Side-chain swaps in a minibinder against a hemophore-related protein

The target was a hemophore-related protein from Mycobacteriaceae.

Target sequence: MTLVASSCIALMGLSTGVAAAKPLDPVINTTCNYDQIVAALRVEAPELAGVLDANPEAQAKLHELVALSPDQRRQRIDQRLAANPDWRTTLDQKRATPQGQEKEKMLLRVAQTCHNY

Starting minibinder sequence: MVHYLVLILKFLLLPDPETQEEVRRARRRGSRRTRRRLREYERLLEEADRAETDEEAVRILTRAFRAFQKFIDDVKDD

Structure prediction before any mutation:
Amino acid sequence: MTLVASSCIALMGLSTGVAAAKPLDPVINTTCNYDQIVAALRVEAPELAGVLDANPEAQAKLHELVALSPDQRRQRIDQRLAANPDWRTTLDQKRATPQGQEKEKMLLRVAQTCHNY
Amino acid sequence: MVHYLVLILKFLLLPDPETQEEVRRARRRGSRRTRRRLREYERLLEEADRAETDEEAVRILTRAFRAFQKFIDDVKDD
Repeated sequence: MTLVASSCIALMGLSTGVAAAKPLDPVINTTCNYDQIVAALRVEAPELAGVLDANPEAQAKLHELVALSPDQRRQRIDQRLAANPDWRTTLDQKRATPQGQEKEKMLLRVAQTCHNY
Repeated sequence: MVHYLVLILKFLLLPDPETQEEVRRARRRGSRRTRRRLREYERLLEEADRAETDEEAVRILTRAFRAFQKFIDDVKDD
């Protein structure tokens, strides 16, 4: 009995950074409402809360995104990624850095805690 | 240097595809005033990419989004 499939494990070791979750998954998947997101932002991401406070256009966009279902948000974000390949390339580069990873975790904490508000 | 949060904010606040088509149309055939507002918007986005702190980038992005709203208002009034 030979588990030739054992070599698959070795190949996984050299393959990919399996942070293959799409960028913005926390934004796509949230079921929180606008006020919950803002409350969580004030705790976990005060610089983003500052953007919203100073920016009626950002407030309107967040209301629009929250009004969409997760599937609708994913469609919109996938369309924007396809239409903006330079942005996607740059984002992928920043996501690989410690700073980008820290900020992604911050966004994840917002999405994970917003239901507490 | 482009900050991660600036990238995320720019992406989340990007115009929808219909509005992006209006931008492309305005770049080619817009009035002088409309094209000037579009150039101001684009310049401010580039300036935000060069900001040294998140706070500075946020202030510049706020100016950029206001310029974009004025561009949209001009396109609607044309």

All structures here were predicted, and every binding outcome was computed from their interfaces rather than measured.

(1) The double swap P15L/Q20E decreased predicted affinity relative to the starting design, which remained the incumbent. Binder P15, in the loop after helix 1, had only grazed target K61 and R80, and binder Q20, in helix 2, had grazed target N84. The variant could not be placed reliably on the target, and this comparison alone could not assign the loss to either swap.

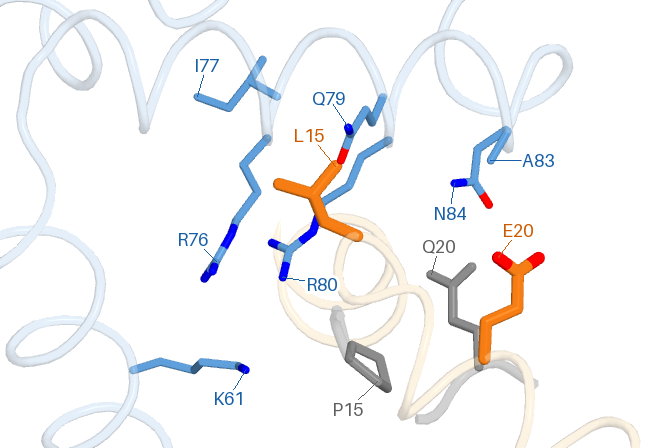
P15L/Q20E laid onto the earlier pose near target K61, R80 and N84, with old side chains in gray, new ones in orange and target residues in blue. The close-ups each come from a single predicted structure, whose polar contacts are dashed; the discussion ignores those that don't recur across predictions.

(2) Q69G, in binder helix 4, left the modelled interaction about as strong as before. Glutamine and glycine both made only marginal contact with target E57, so the side chain appeared to contribute little at this edge of the interface. The swap was not kept.

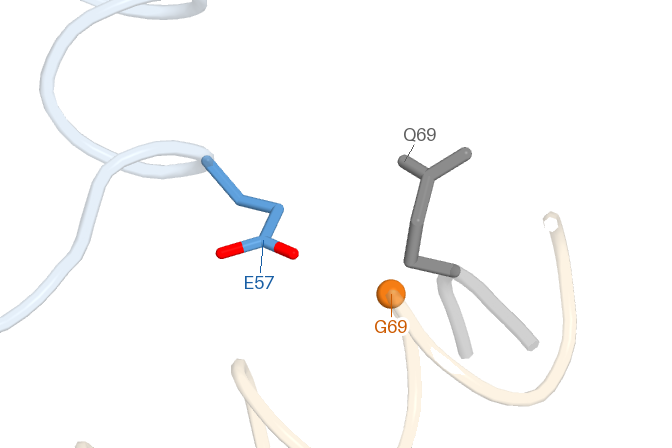
Binder swap Q69G beside target E57.

(3) With V2A/Q20E, predicted affinity was essentially unchanged, and the incumbent stayed. In the binder's N-terminal loop, V2 had no consistent partner, whereas A2 formed a backbone hydrogen bond to target K94. Binder E20 lost the faint contact with target N84, and binder I8 gained packing against target L107. These changes were apparently minor or offset one another.

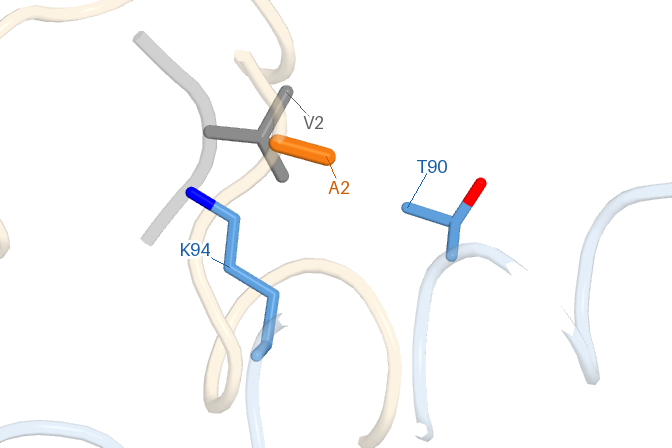
The V2A swap with target T90 and K94.

(4) P15L alone had a negative predicted effect and was discarded. Proline's light contacts with target K61 and R80 gave way to a complex with no dependable binding arrangement, so this swap was sufficient to explain the first variant's loss. Such sparse contacts did not account for the result. Because proline restricts backbone rotation, it may have held the end of binder helix 1 and the following loop in a suitable shape.

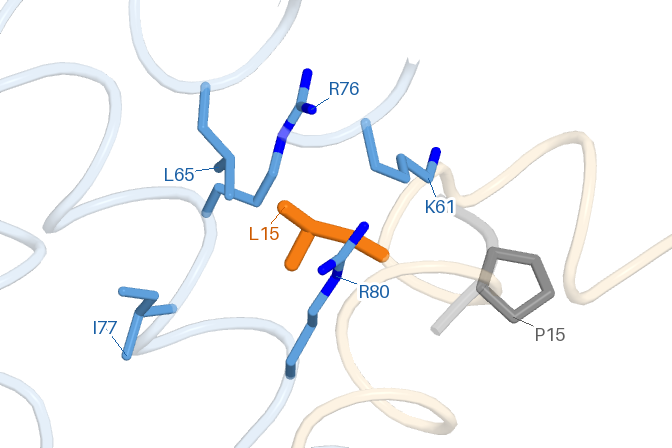
P15L laid onto the earlier pose, with target K61, L65, R76, I77 and R80.

(5) T62Y, in binder helix 4, was expected neither to help nor to hurt and was not adopted. Threonine had brushed target A54 and N55, while the larger tyrosine packed against target A58 and K61. The binder shifted, gaining contacts that included its L12 with target I77, but its L9 left target V51 and its L13 left target A58. The ring seemed to trade one set of contacts for another.

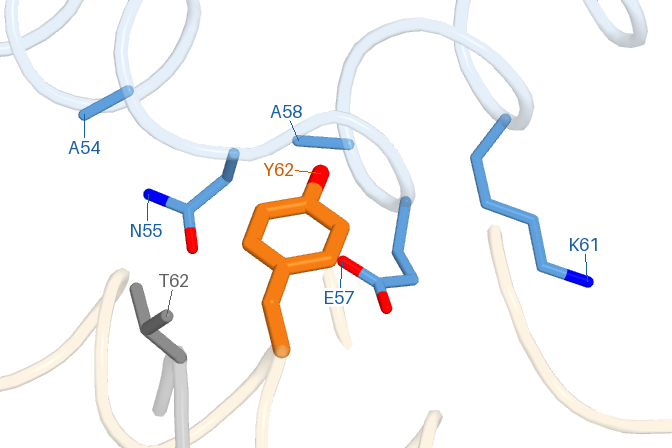
T62Y among target A54, N55, E57, A58 and K61.

(6) On its own, Q20E made no appreciable difference to predicted affinity, and glutamine was retained. The glutamate again lost the glancing contact with target N84, suggesting that this helix 2 position was too peripheral for an added charge to matter.

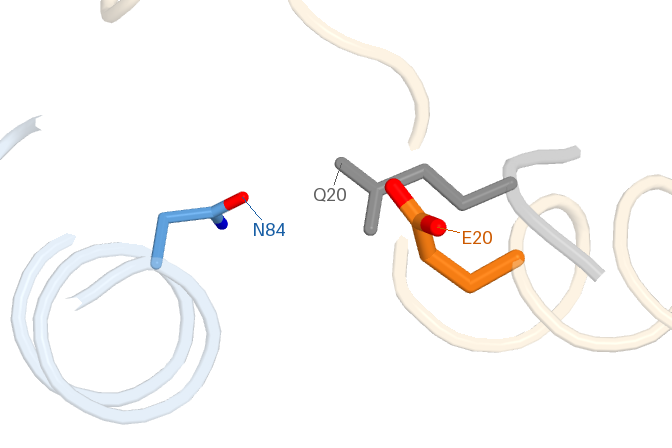
Q20E and target N84.

(7) The modelled interaction held steady with V2D, which was not carried forward. Like alanine before it, aspartate made a backbone hydrogen bond to target K94 that valine had lacked. Neither that bond nor a negative charge at binder position 2 brought an evident benefit.

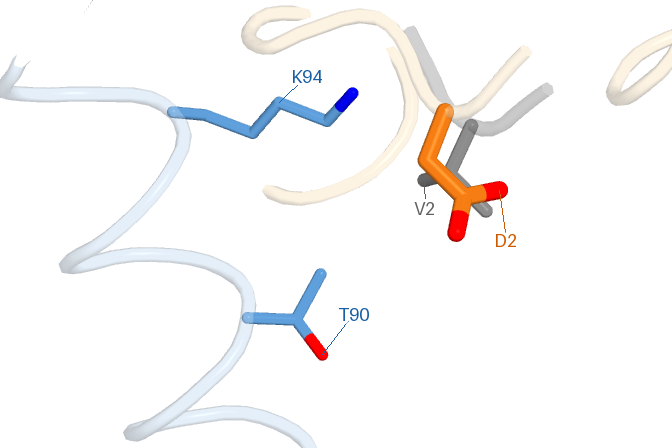
V2D near target T90 and K94.

(8) L9R, in binder helix 1, weakened the modelled interaction and was rejected. Leucine had rested against target L48 and V51, whereas the arginine variant had no well-defined placement. A long, charged side chain was probably a poor match for this nonpolar patch, where it would have to shed water without gaining a polar partner.

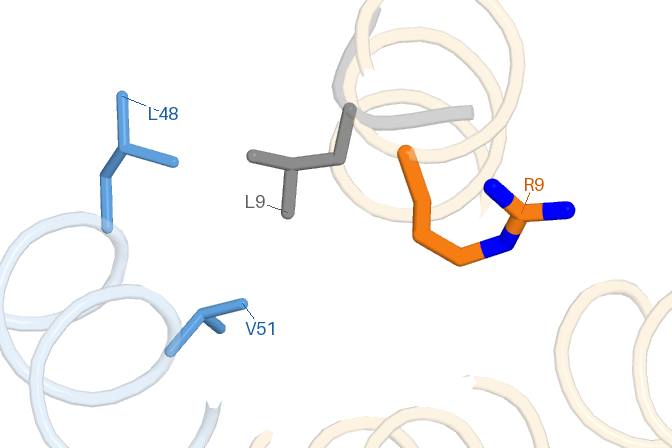
L9R with target L48 and V51.

(9) F11L, in binder helix 1, increased predicted affinity, and the variant became the incumbent. Phenylalanine had packed among target L24, I77, R80, L81 and W87. Leucine kept all of these but L24 and added a backbone hydrogen bond to R80. The pose shifted, bringing binder K10 against target W87, while binder L12 gained packing with target I77 and a backbone hydrogen bond to target R76. Some contacts were lost, including binder L7's backbone hydrogen bond to target W87. The smaller hydrophobic side chain plausibly let the end of the helix settle more closely into the site.

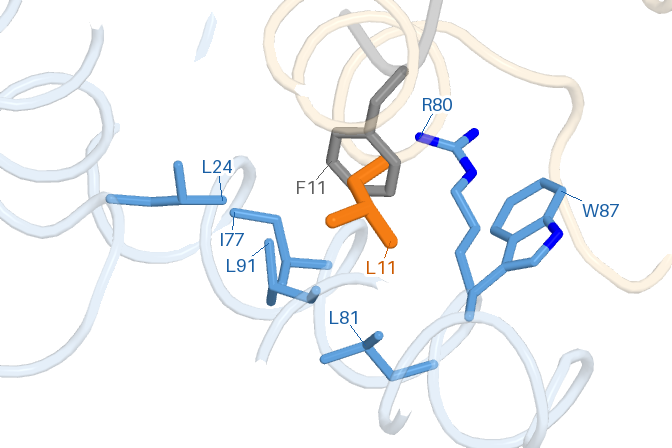
F11L among target L24, I77, R80, L81, W87 and L91.

(10) The predicted effect of M1D, at the binder's N-terminus, was positive, and the swap joined F11L in the incumbent. Methionine had lain against target Q99, whereas aspartate only just reached target K94. That faint contact explained little by itself, although a small acidic residue may have suited the nearby lysine better than a hydrophobic one did.

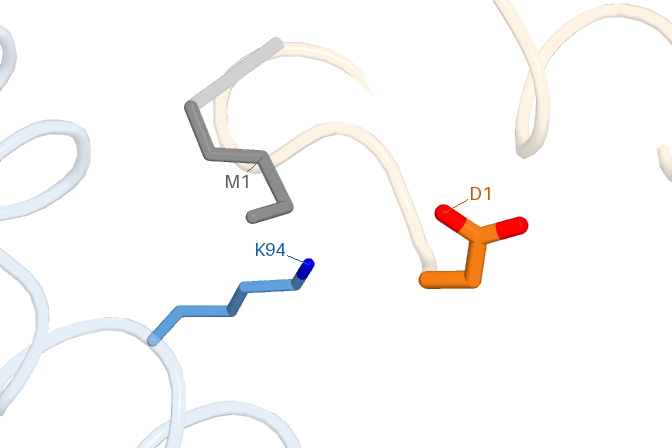
M1D near target K94, with the old binder laid onto the new pose.

(11) L11F/R66T made the modelled interaction much weaker, so the incumbent stood. Binder L11 had packed against target R80, L81 and W87, and binder R66, in helix 4, had formed a salt bridge with target E57. No reliable pose emerged for the variant. Restoring the bulky ring and removing the charge pair could each have contributed, but the pairing did not separate them.

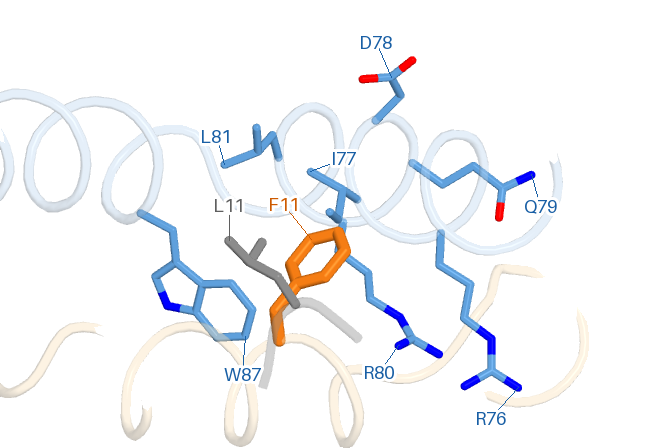
L11F laid onto the earlier pose, with target residues including I77, R80, L81 and W87.

(12) Predicted affinity decreased with D1W, and aspartate was kept. Tryptophan packed against target K94, which aspartate had only skimmed, so more contact did not mean a more favorable prediction. With both methionine and tryptophan behind aspartate, the binder's terminus appeared to benefit more from negative charge or polarity than from hydrophobic bulk.

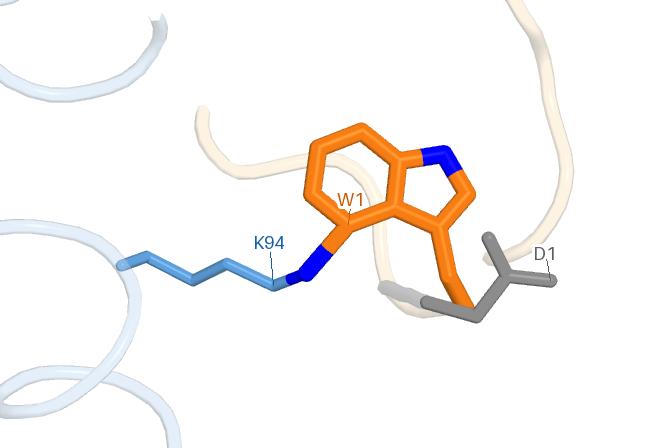
D1W beside target K94.

(13) D1W/V58E was expected to hurt binding severely and was dropped. Binder V58, in helix 4, had covered target L48 and V51, and binder D1 had lain at the fringe of target K94; the variant's position on the target was uncertain. Since D1W alone had cost less, V58E probably added to the loss. Like L9R, it directed a charge at the nonpolar patch, this time of the opposite sign.

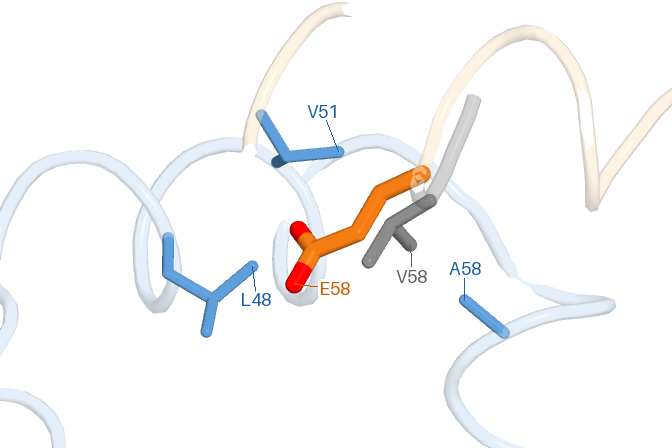
V58E laid onto the earlier pose, with target L48, V51 and A58.

(14) V2A/E55A strengthened the modelled interaction, and both swaps entered the incumbent. Binder E55, in helix 4, had contacted target V51 and hydrogen-bonded to the backbone of target L48, but it also sat close to the like-charged target E47. Alanine still packed against E47, without the repulsion. Binder position 2 lost the backbone hydrogen bond that valine by then made to target K94, while binder L13 gained one to target K61. Charge relief was the likelier cause, given the earlier neutral results at position 2, although E55A was not tested alone.

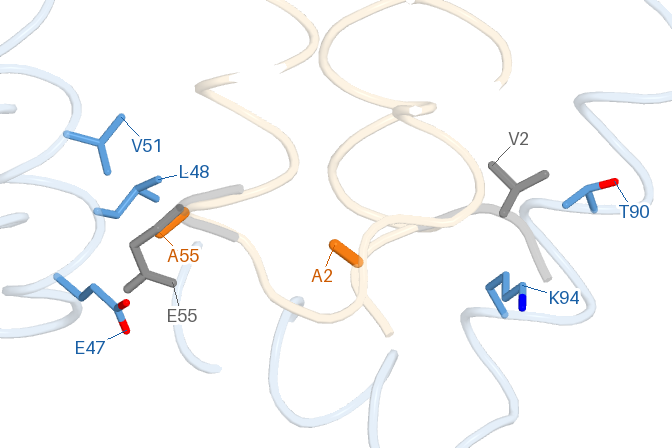
E55A and V2A with target E47, L48, V51, T90 and K94.

(15) K10L/R59I had a strongly negative predicted effect and was not retained. Binder K10, in helix 1, had leaned on target W87, and binder R59, in helix 4, on target V51. The variant could not be positioned with any certainty. Lysine and arginine can pack through their flexible stems while leaving their charged tips in water, which shorter, branched residues cannot do. That may have mattered at either position or at both.

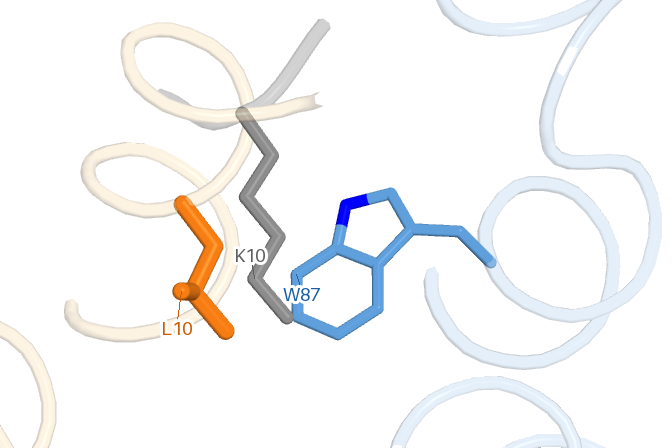
K10L next to target W87.

(16) The single reversion L11F sharply decreased predicted affinity, and leucine stayed. Phenylalanine regained target L24, lost target I77 and kept the backbone hydrogen bond to target R80, so that bond alone did not explain leucine's advantage. The binder shifted, its L12 losing target L65 and R73 and its Y4 losing a hydrogen bond to target E104. This supported the inference that the ring disturbed the seating of helix 1. It also meant that the L11F/R66T result could not establish a need for R66.

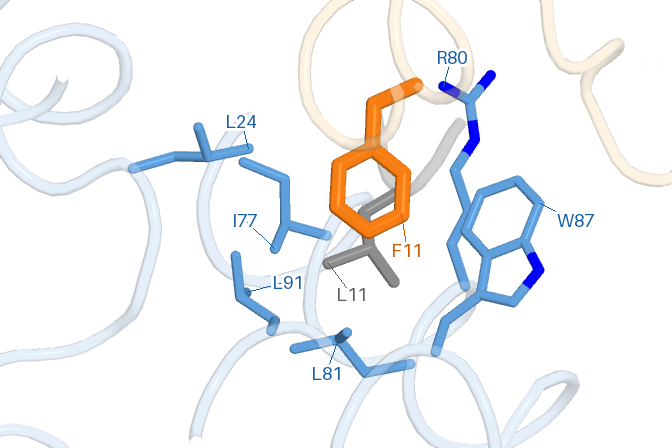
L11F with target L24, I77, R80, L81, W87 and L91.

(17) Y4Q, in binder helix 1, was expected to help and was taken into the incumbent. Tyrosine had spread across target L91, K94, R95, G100, K103 and E104, hydrogen-bonding to E104. Glutamine kept K94, G100 and K103 and instead hydrogen-bonded to the backbone of G100. Elsewhere, binder D1 gained a backbone hydrogen bond to target K103, and binder T62 gained packing with target A58. A slimmer, flexible polar residue may have fitted more easily beside the target glycine, despite covering less surface.

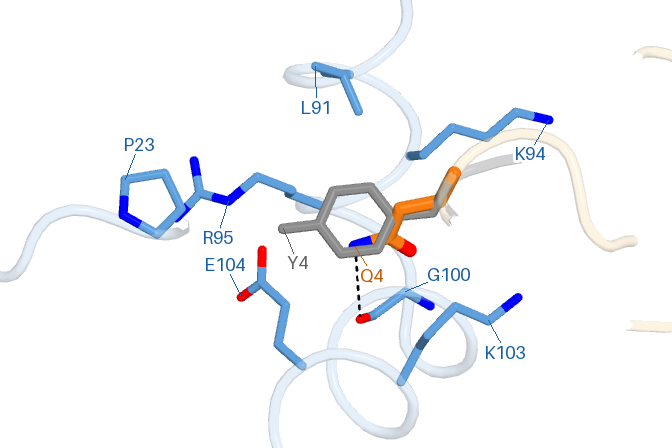
Y4Q with target residues including K94, G100, K103 and E104.

(18) When T62Y was made in this incumbent, the modelled interaction became far weaker, and threonine was retained. Binder T62 now packed against target N55, E57 and A58. Tyrosine exchanged N55 for target K61, and binder L13 lost its contact with target L65. The same swap had been neutral when threonine scarcely reached the target, which suggested that the intervening changes had left less room for a large ring.

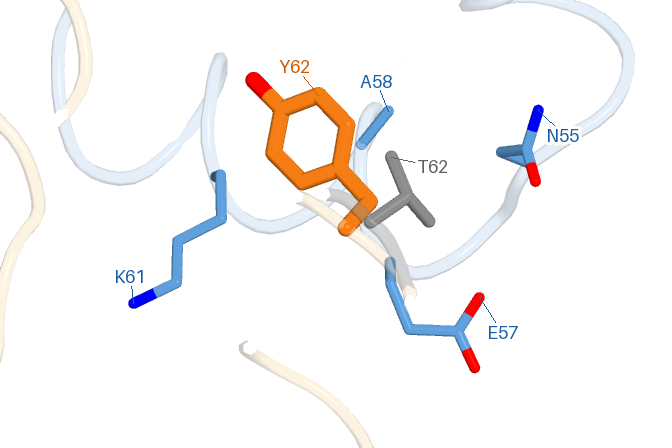
T62Y beside target N55, E57, A58 and K61.

(19) Q4Y/L5I lowered predicted affinity, leaving the incumbent in place. Binder Y4 recovered its broad packing and its hydrogen bond to target E104 but gave up the bond to the target G100 backbone. Next to it in helix 1, L5 had contacted target L48, whereas I5 contacted target K103. The return of tyrosine could have accounted for the decrease, so the effect of L5I remained unresolved.

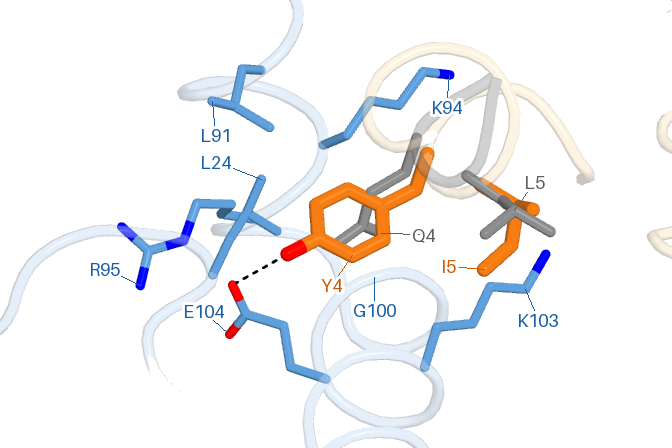
Q4Y/L5I with target residues including L91, K94, G100, K103 and E104.

The best design overall was variant 17, which carried M1D/V2A/Y4Q/F11L/E55A. Its interface was modelled with confidence, and its predicted affinity was far higher than that of the starting design.

Final minibinder sequence: DAHQLVLILKLLLLPDPETQEEVRRARRRGSRRTRRRLREYERLLEEADRAETDAEAVRILTRAFRAFQKFIDDVKDD

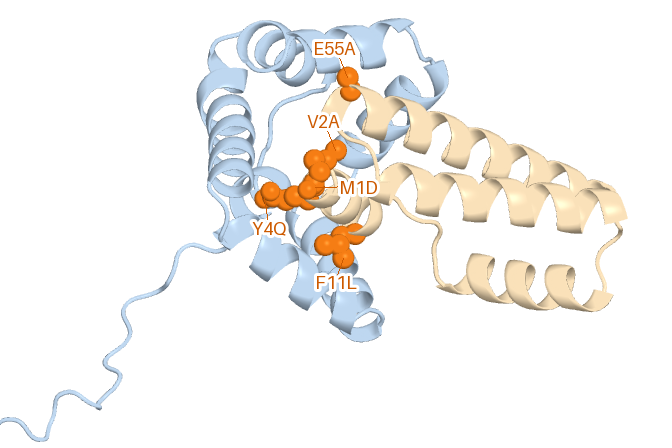
The whole final complex, with the target in pale blue, the binder in pale orange and side chains that differ from the start as orange spheres.

For this target, the predictions favored an interface carried by binder helices 1 and 4. In helix 1, L7, I8, L11, L12 and L13 formed a hydrophobic face against target L24, L65, I77, L81, W87 and L91, with leucine clearly preferred to phenylalanine at position 11. Binder L5 and V58 met the nonpolar patch formed by target L48 and V51. Around this core, the predictions favored aspartate at binder position 1 near target K94, glutamine at 4 beside target G100, proline at 15, a small uncharged residue at 55 opposite target E47, and a compact residue such as threonine at 62. The final model also held salt bridges from binder D16 to target R76 and R80, binder D54 to target K103, and binder R66 to target E57, although none was tested in isolation.

The predictions argued against charge at binder position 9 and probably 58, large aromatic rings at 1, 4, 11 and 62 in the refined interface, and replacing K10 and R59 together with branched hydrophobic residues. Overall, they favored side chains matched to the local space and charge over larger ones that simply reached more of the target.